Edits to a minibinder against a nuclear transport factor 2 family protein

The target was a nuclear transport factor 2 family protein from Actinomycetes.

Target sequence: MQPTNDDTVEITRVLSLLNHLMDDHEMDRLGECLTEDAFWDGTVFGFEPAIGLKAIVSVLSAEGHALAHHTTNFVISDGPGEEVHVRSKGLGLRADGSVVSVVFMDDLRHTADGWRISKHVIHVK

Starting binder: MSEVQKVLAEIIETSQEIMRIADELTEKLAKIADEGDKKASKEVYEAASLLHDLKQATHKIKREAEELLEALS

Computed backbone of the complex, before any changes:
């Protein structure tokens, strides 16, 4: 679907909320950002790929993710059905003072409860 | 509406139904993963990934049909 300006604001809010929930270790609230059938592919960092909210919570509760996550440079485009594609840049600050730069390839779905991430794929490039 | 336009409209509707079915199957696979072992079986993840690929290919077909229909209007 093609997003409106109001959709764009809400999509960027949901992606920002994801980073806050991860940074604050509020994994029990990830359903506010993710669909129940969401894909998560963090294999670039050695995580197991996951499908489903419970599996994603399990993977993200494991050690080794960054202390702070920042997402910028959003490009939102048409996707299948009630979904849009979002390409963005991610910046991860690690406990050892190092910085990781990634590209996110996301799908977001417009659900009855609002916008939710249906696919999150992390690339290093 | 020409016969070509009717066919393009049918392709659009059929593509929407295929993508809806793919979403339903993905939801069922995610539920199976949630009810099973903490690590989803490799087969469940791979099947869901294939449904995602099917949905993306079908969406491309739908968009190509919509572009042709618009060009004919």

Nothing was measured at the bench; every structure and effect on binding was a computed prediction.

The first mutant, H52V, replaced a histidine on the binder's second helix that lay against target K119 and hydrogen-bonded to it. Predicted binding went down sharply. The complex could not be modelled reliably, perhaps because valine offered neither a hydrogen bond nor a flat ring for the lysine to rest on.

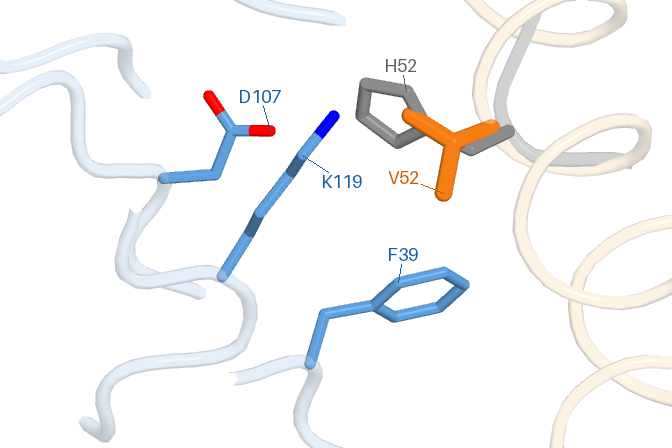
H52V overlaid on the earlier pose, with the old side chain gray, the new one orange, and target F39, D107 and K119 blue. In every panel, a dashed line is a polar contact in that particular model; only those that persist from model to model count as bonds in the text.

The next mutant combined A30L, K55R and Q56Y. Binder A30 had touched target D37 and I51, while K55 and Q56 both lay on target P80, the first salt-bridging to target E83 and the second hydrogen-bonding to target H85. The modelled grip was looser than before. With no dependable placement, the loss could not be assigned to any one edit.

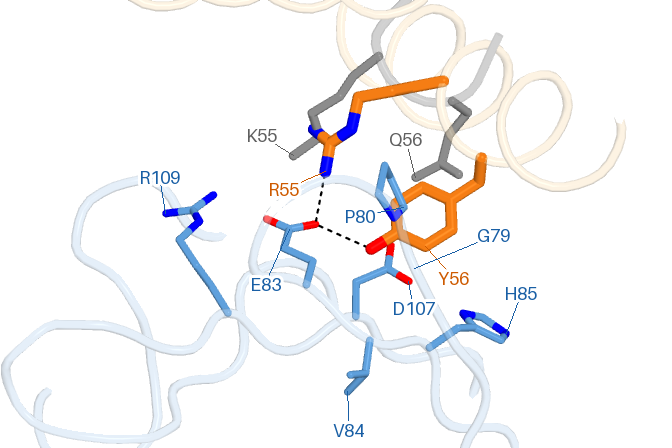
Q56Y and K55R near target P80, E83, H85 and R109.

H52L returned to the histidine beside target K119. Predicted binding was severely impaired. Again no trustworthy complex emerged, suggesting that a longer aliphatic chain was no substitute for the ring either.

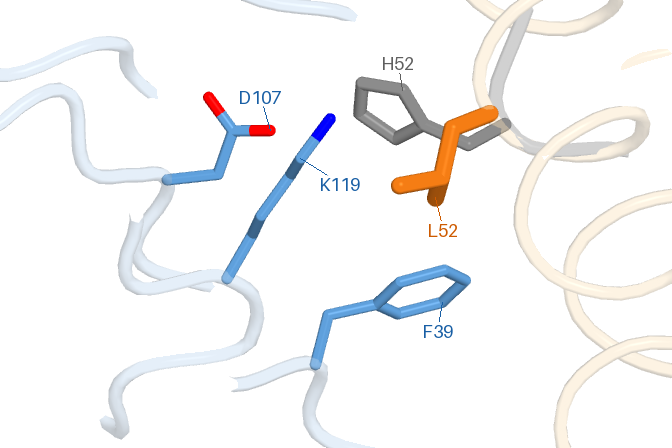
H52L overlaid on the earlier pose, with target F39, D107 and K119.

T26H changed a first-helix threonine that rested against the target's loop residue D37. Computed binding went down. The binder's position became uncertain, so no contacts explained why histidine suited the site poorly.

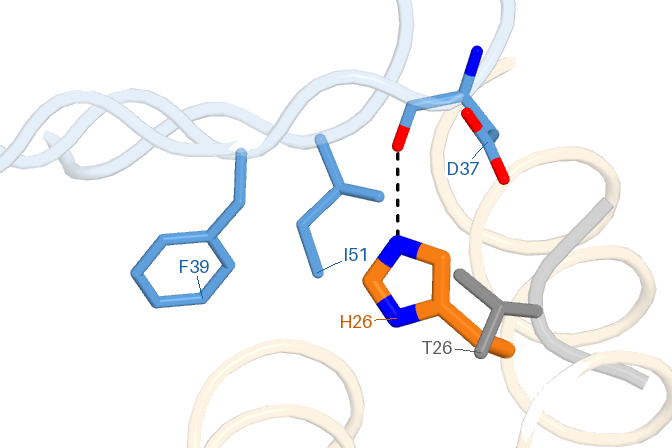
T26H with target D37, F39 and I51.

A48L enlarged a second-helix alanine that sat against F39, on a target strand. This mutant's predicted grip was far looser. It had no convincing docked position; probably the helix ran too close to the phenyl ring to admit leucine.

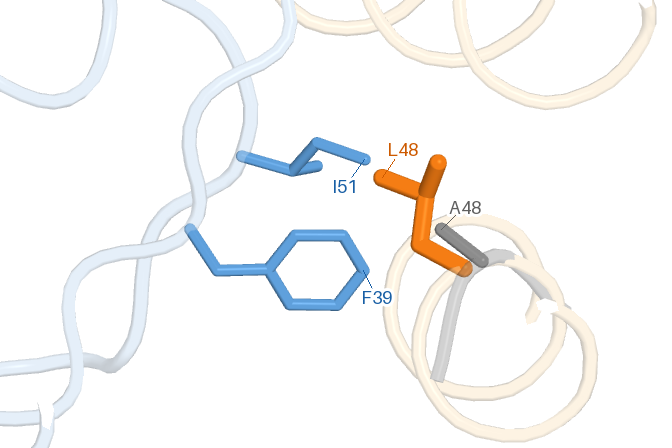
A48L superimposed on the earlier pose, with target F39 and I51.

A48Y put an aromatic ring at the same contact with target F39. Modelled binding was badly impaired, and the starting design remained the current lead. The placement was again unreliable, and the two replacements together pointed to a shortage of room.

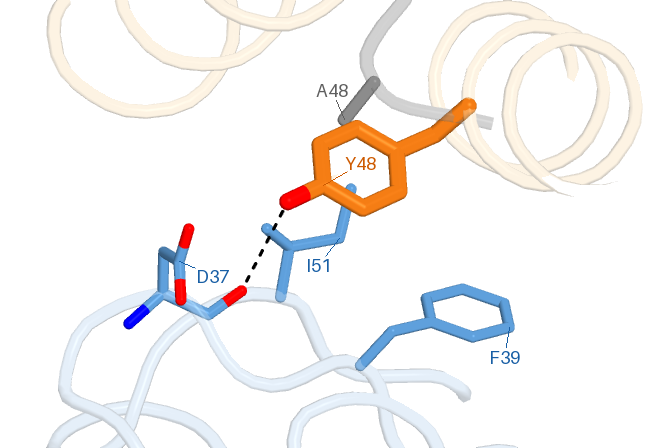
A48Y with target D37, F39 and I51.

V44A trimmed a second-helix valine that had no consistent contact with the target. Predicted binding went up, and this became the current lead. The alanine only grazed target I51, but binder E27 now rested on target D37 despite their like charges. Removing bulk may have let the helices settle more comfortably onto the target.

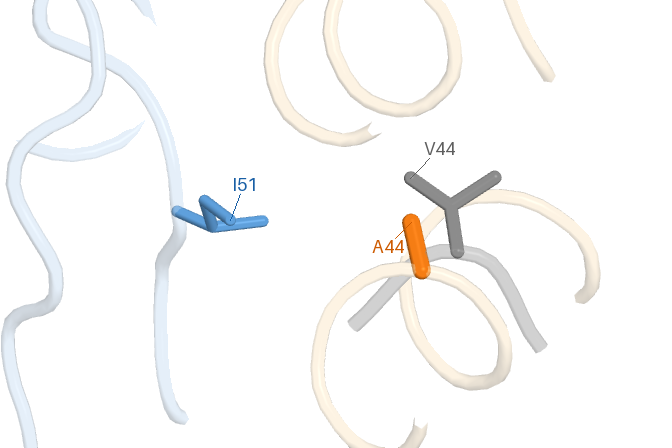
V44A beside target I51.

Y45K replaced a second-helix tyrosine that, in the current lead, covered target F39, P49, A50 and I51 and hydrogen-bonded to target D41. The computed grip was much looser. No clear binding mode remained, plausibly because a flexible, charged chain made a poor cover for this largely nonpolar patch.

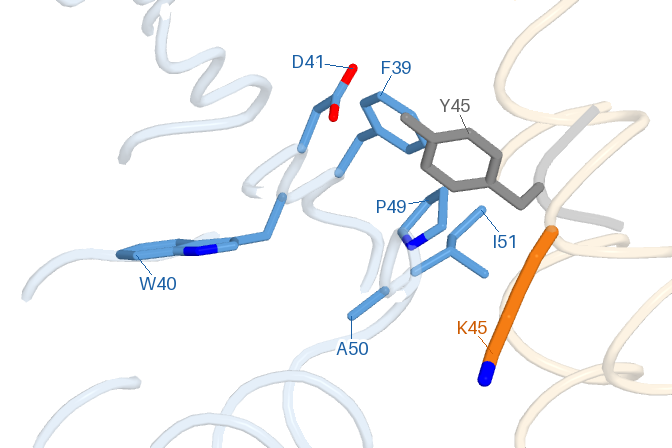
Y45K with target F39, D41, P49, A50 and I51.

R63Y exchanged an arginine, late in the second helix, that formed a salt bridge with target D78. Predicted binding was strongly impaired. The binder could not be placed with confidence, so it was unclear whether losing the salt bridge was itself responsible.

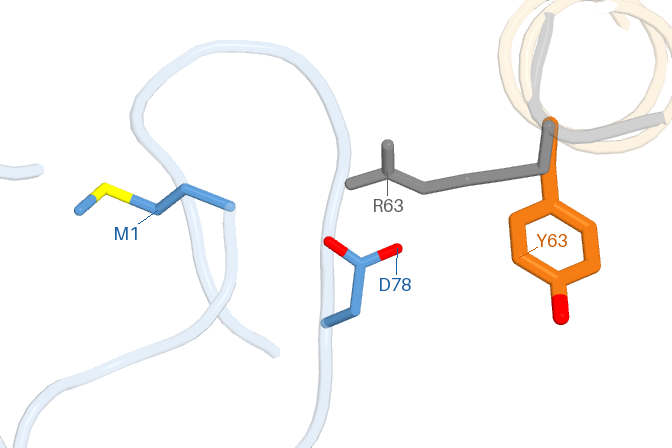
R63Y overlaid on the earlier pose, with target M1 and D78.

H59Y altered a second-helix histidine that hydrogen-bonded to target D78 and lay over target G79 and P80. Modelled binding went down. The binder took a different pose, with the tyrosine against target P49 and I51 and hydrogen-bonded to that proline's backbone. The longer ring presumably fitted the original site poorly.

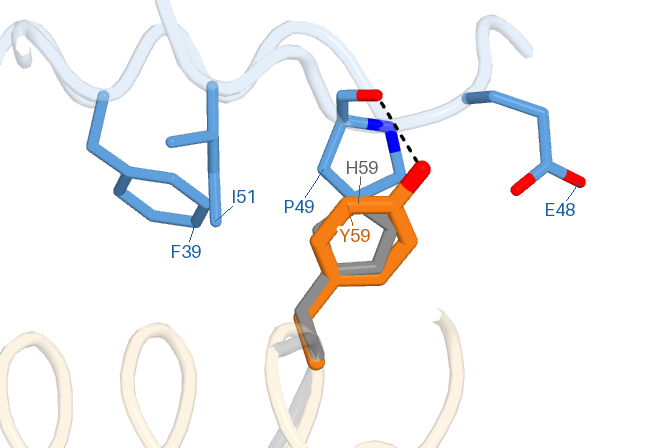
H59Y with the old binder laid onto the new pose, near target F39, E48, P49 and I51.

S41H replaced a serine early in the second helix that made no lasting target contact. The predicted grip was tighter, and the edit joined V44A in the current lead. The histidine leaned on target I51 and hydrogen-bonded to its backbone, apparently spanning a gap that serine could not.

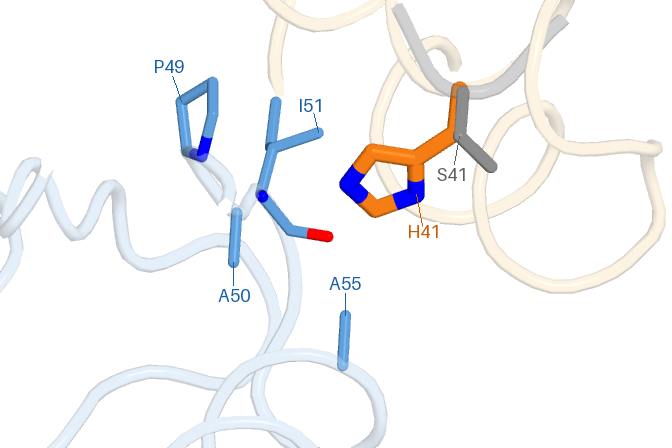
S41H with target P49, A50, I51 and A55.

H52N, K55N and H59L came together, at binder positions that had contacted target K119, target P80 and E83, and the target's D78 to P80 stretch, respectively. Computed binding was greatly impaired. All three new side chains still touched the target, but the salt bridge to E83 and the hydrogen bonds to D78 and G79 from these positions were gone. Packing probably could not replace those polar interactions, though no edit was isolated.

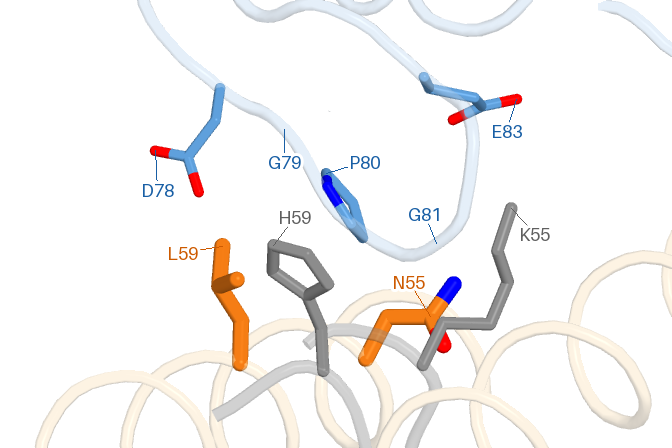
H59L and K55N with target D78, G79, P80 and E83.

Q56D changed the second-helix glutamine that touched target P80 and hydrogen-bonded to target H85. Predicted binding went up, and the edit was kept. The aspartate retained the H85 bond but sat near the like-charged target D107, so its own contacts did not explain the gain. Elsewhere, binder D23 gained a salt bridge to target R109 and binder A48 reached target I51, hinting at a favorable shift in seating.

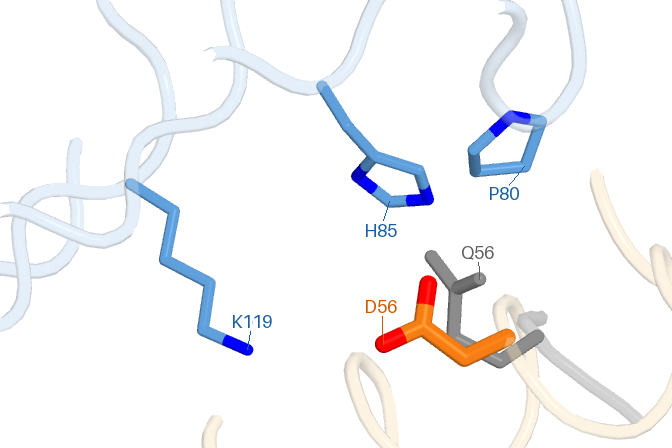
Q56D with target P80, H85 and K119.

H41N replaced the histidine that now lay on target I51 and hydrogen-bonded to the backbone of both target P49 and I51. The modelled grip was looser than the current lead's. Asparagine kept only the bond to I51, and binder D23 lost its salt bridge. The ring's reach and surface seemed to matter beyond that one bond.

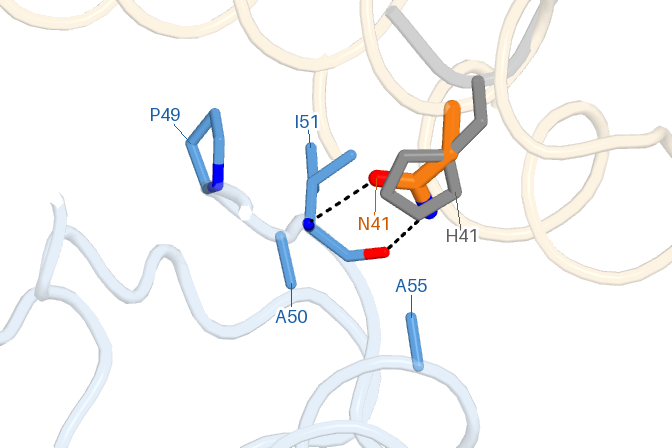
H41N with target P49, A50, I51 and A55.

Another mutant combined A44M, Y45L and H59I. Binder A44 had brushed target I51, Y45 had covered the patch around target F39 and P49, and H59 had hydrogen-bonded to target D78 and G79. Predicted binding was heavily impaired. No reliable arrangement was found; crowding, lost aromatic surface and lost hydrogen bonds could each have contributed.

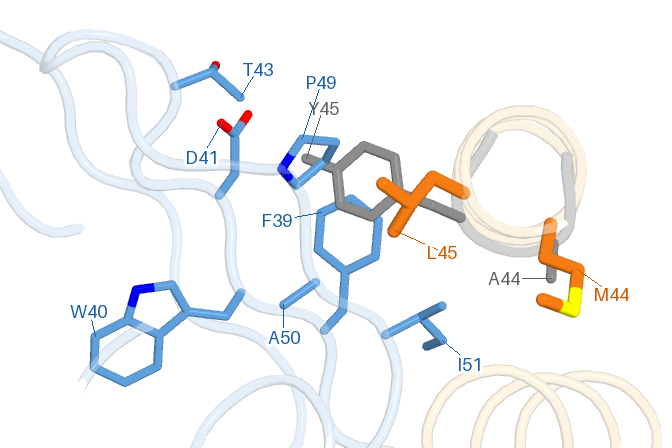
Y45L and A44M overlaid on the earlier pose, with target F39, D41, P49 and I51.

R63Y was then made in the current lead, which now carried S41H and Q56D and whose arginine still paired with target D78. Computed binding stayed about level, and the edit was not kept. The tyrosine found no regular partner, while binder M19, A30 and H41 picked up contacts with target G81, I51 and A50, respectively. These may have compensated, and the arginine's value appeared to depend on the rest of the interface.

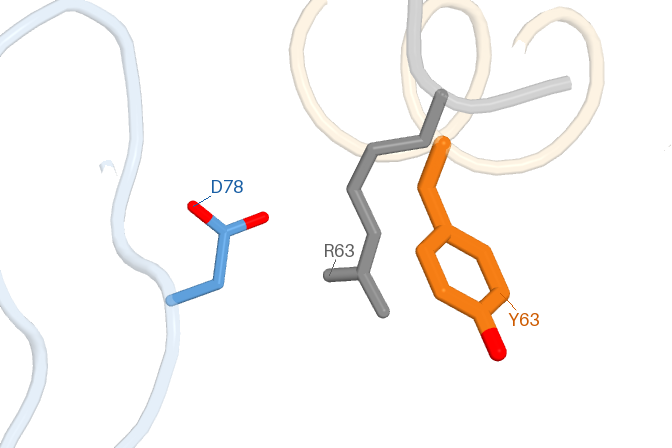
R63Y beside target D78.

T26Y, Y45W and H52W enlarged three binder side chains. T26 had touched target D37, Y45 had covered target F39 and P49 to I51, and H52 had lain against target F39 and K119. The predicted grip was tighter, and all three entered the current lead. Y26 hydrogen-bonded to the target backbone at D37 and F39 and reached target I51. W45 kept the old patch, extended over target D41 and T43, and bonded to the backbone of target W40 and A50. W52 added target E83, D107 and S118 to the histidine's contacts. Broad rings, two of them making hydrogen bonds, probably covered the surface more fully, although no single edit could be credited.

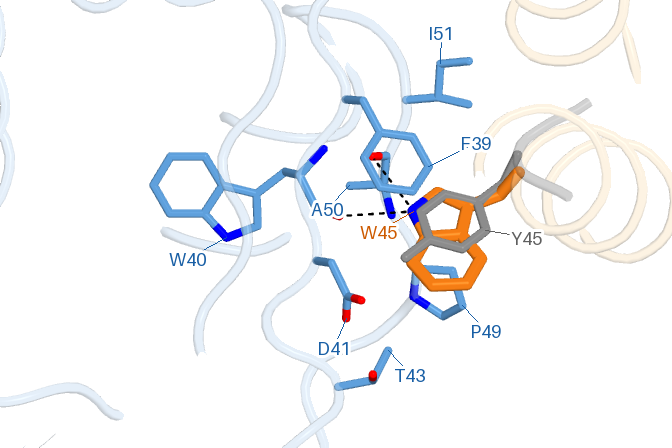
Y45W with target F39, W40, D41, T43, P49, A50 and I51.

That mutant was the best overall, with predicted binding far better than the starting design's. It carried T26Y, S41H, V44A, Y45W, H52W and Q56D.

Final binder: MSEVQKVLAEIIETSQEIMRIADELYEKLAKIADEGDKKAHKEAWEAASLLWDLKDATHKIKREAEELLEALS

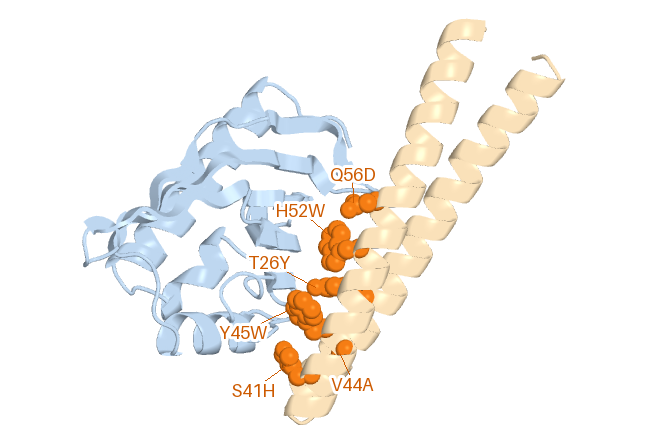
The whole final complex, with the target pale blue, the binder pale orange, and side chains that differ from the start as orange spheres.

Against this target, the predictions favored rings that could both pack and hydrogen-bond. Binder Y26, H41 and W45 gathered around target F39 and I51 and bonded to the nearby backbone, while binder W52 spanned target F39 and K119. The tyrosine and both tryptophans were supported only as a set. Among these large residues, alanine was preferred at binder positions 44 and 48.

Around target P80, the predictions favored polar partners: binder H59 bonded to target D78 and G79, and binder K55 paired with target E83. Aspartate was preferred to glutamine at binder position 56 and ended up salt-bridged to target K119, while binder D23 and D34 paired with target R109 and K54. Binder R63 was the safer choice over tyrosine, though its salt bridge was absent from the final model.

The changes to avoid in the binder, by these predictions, were bulk at 48, aliphatic chains at 52, lysine at 45, histidine at 26, a shorter side chain at 41, and tyrosine at 59, where leucine and isoleucine also fared poorly in combination with other edits.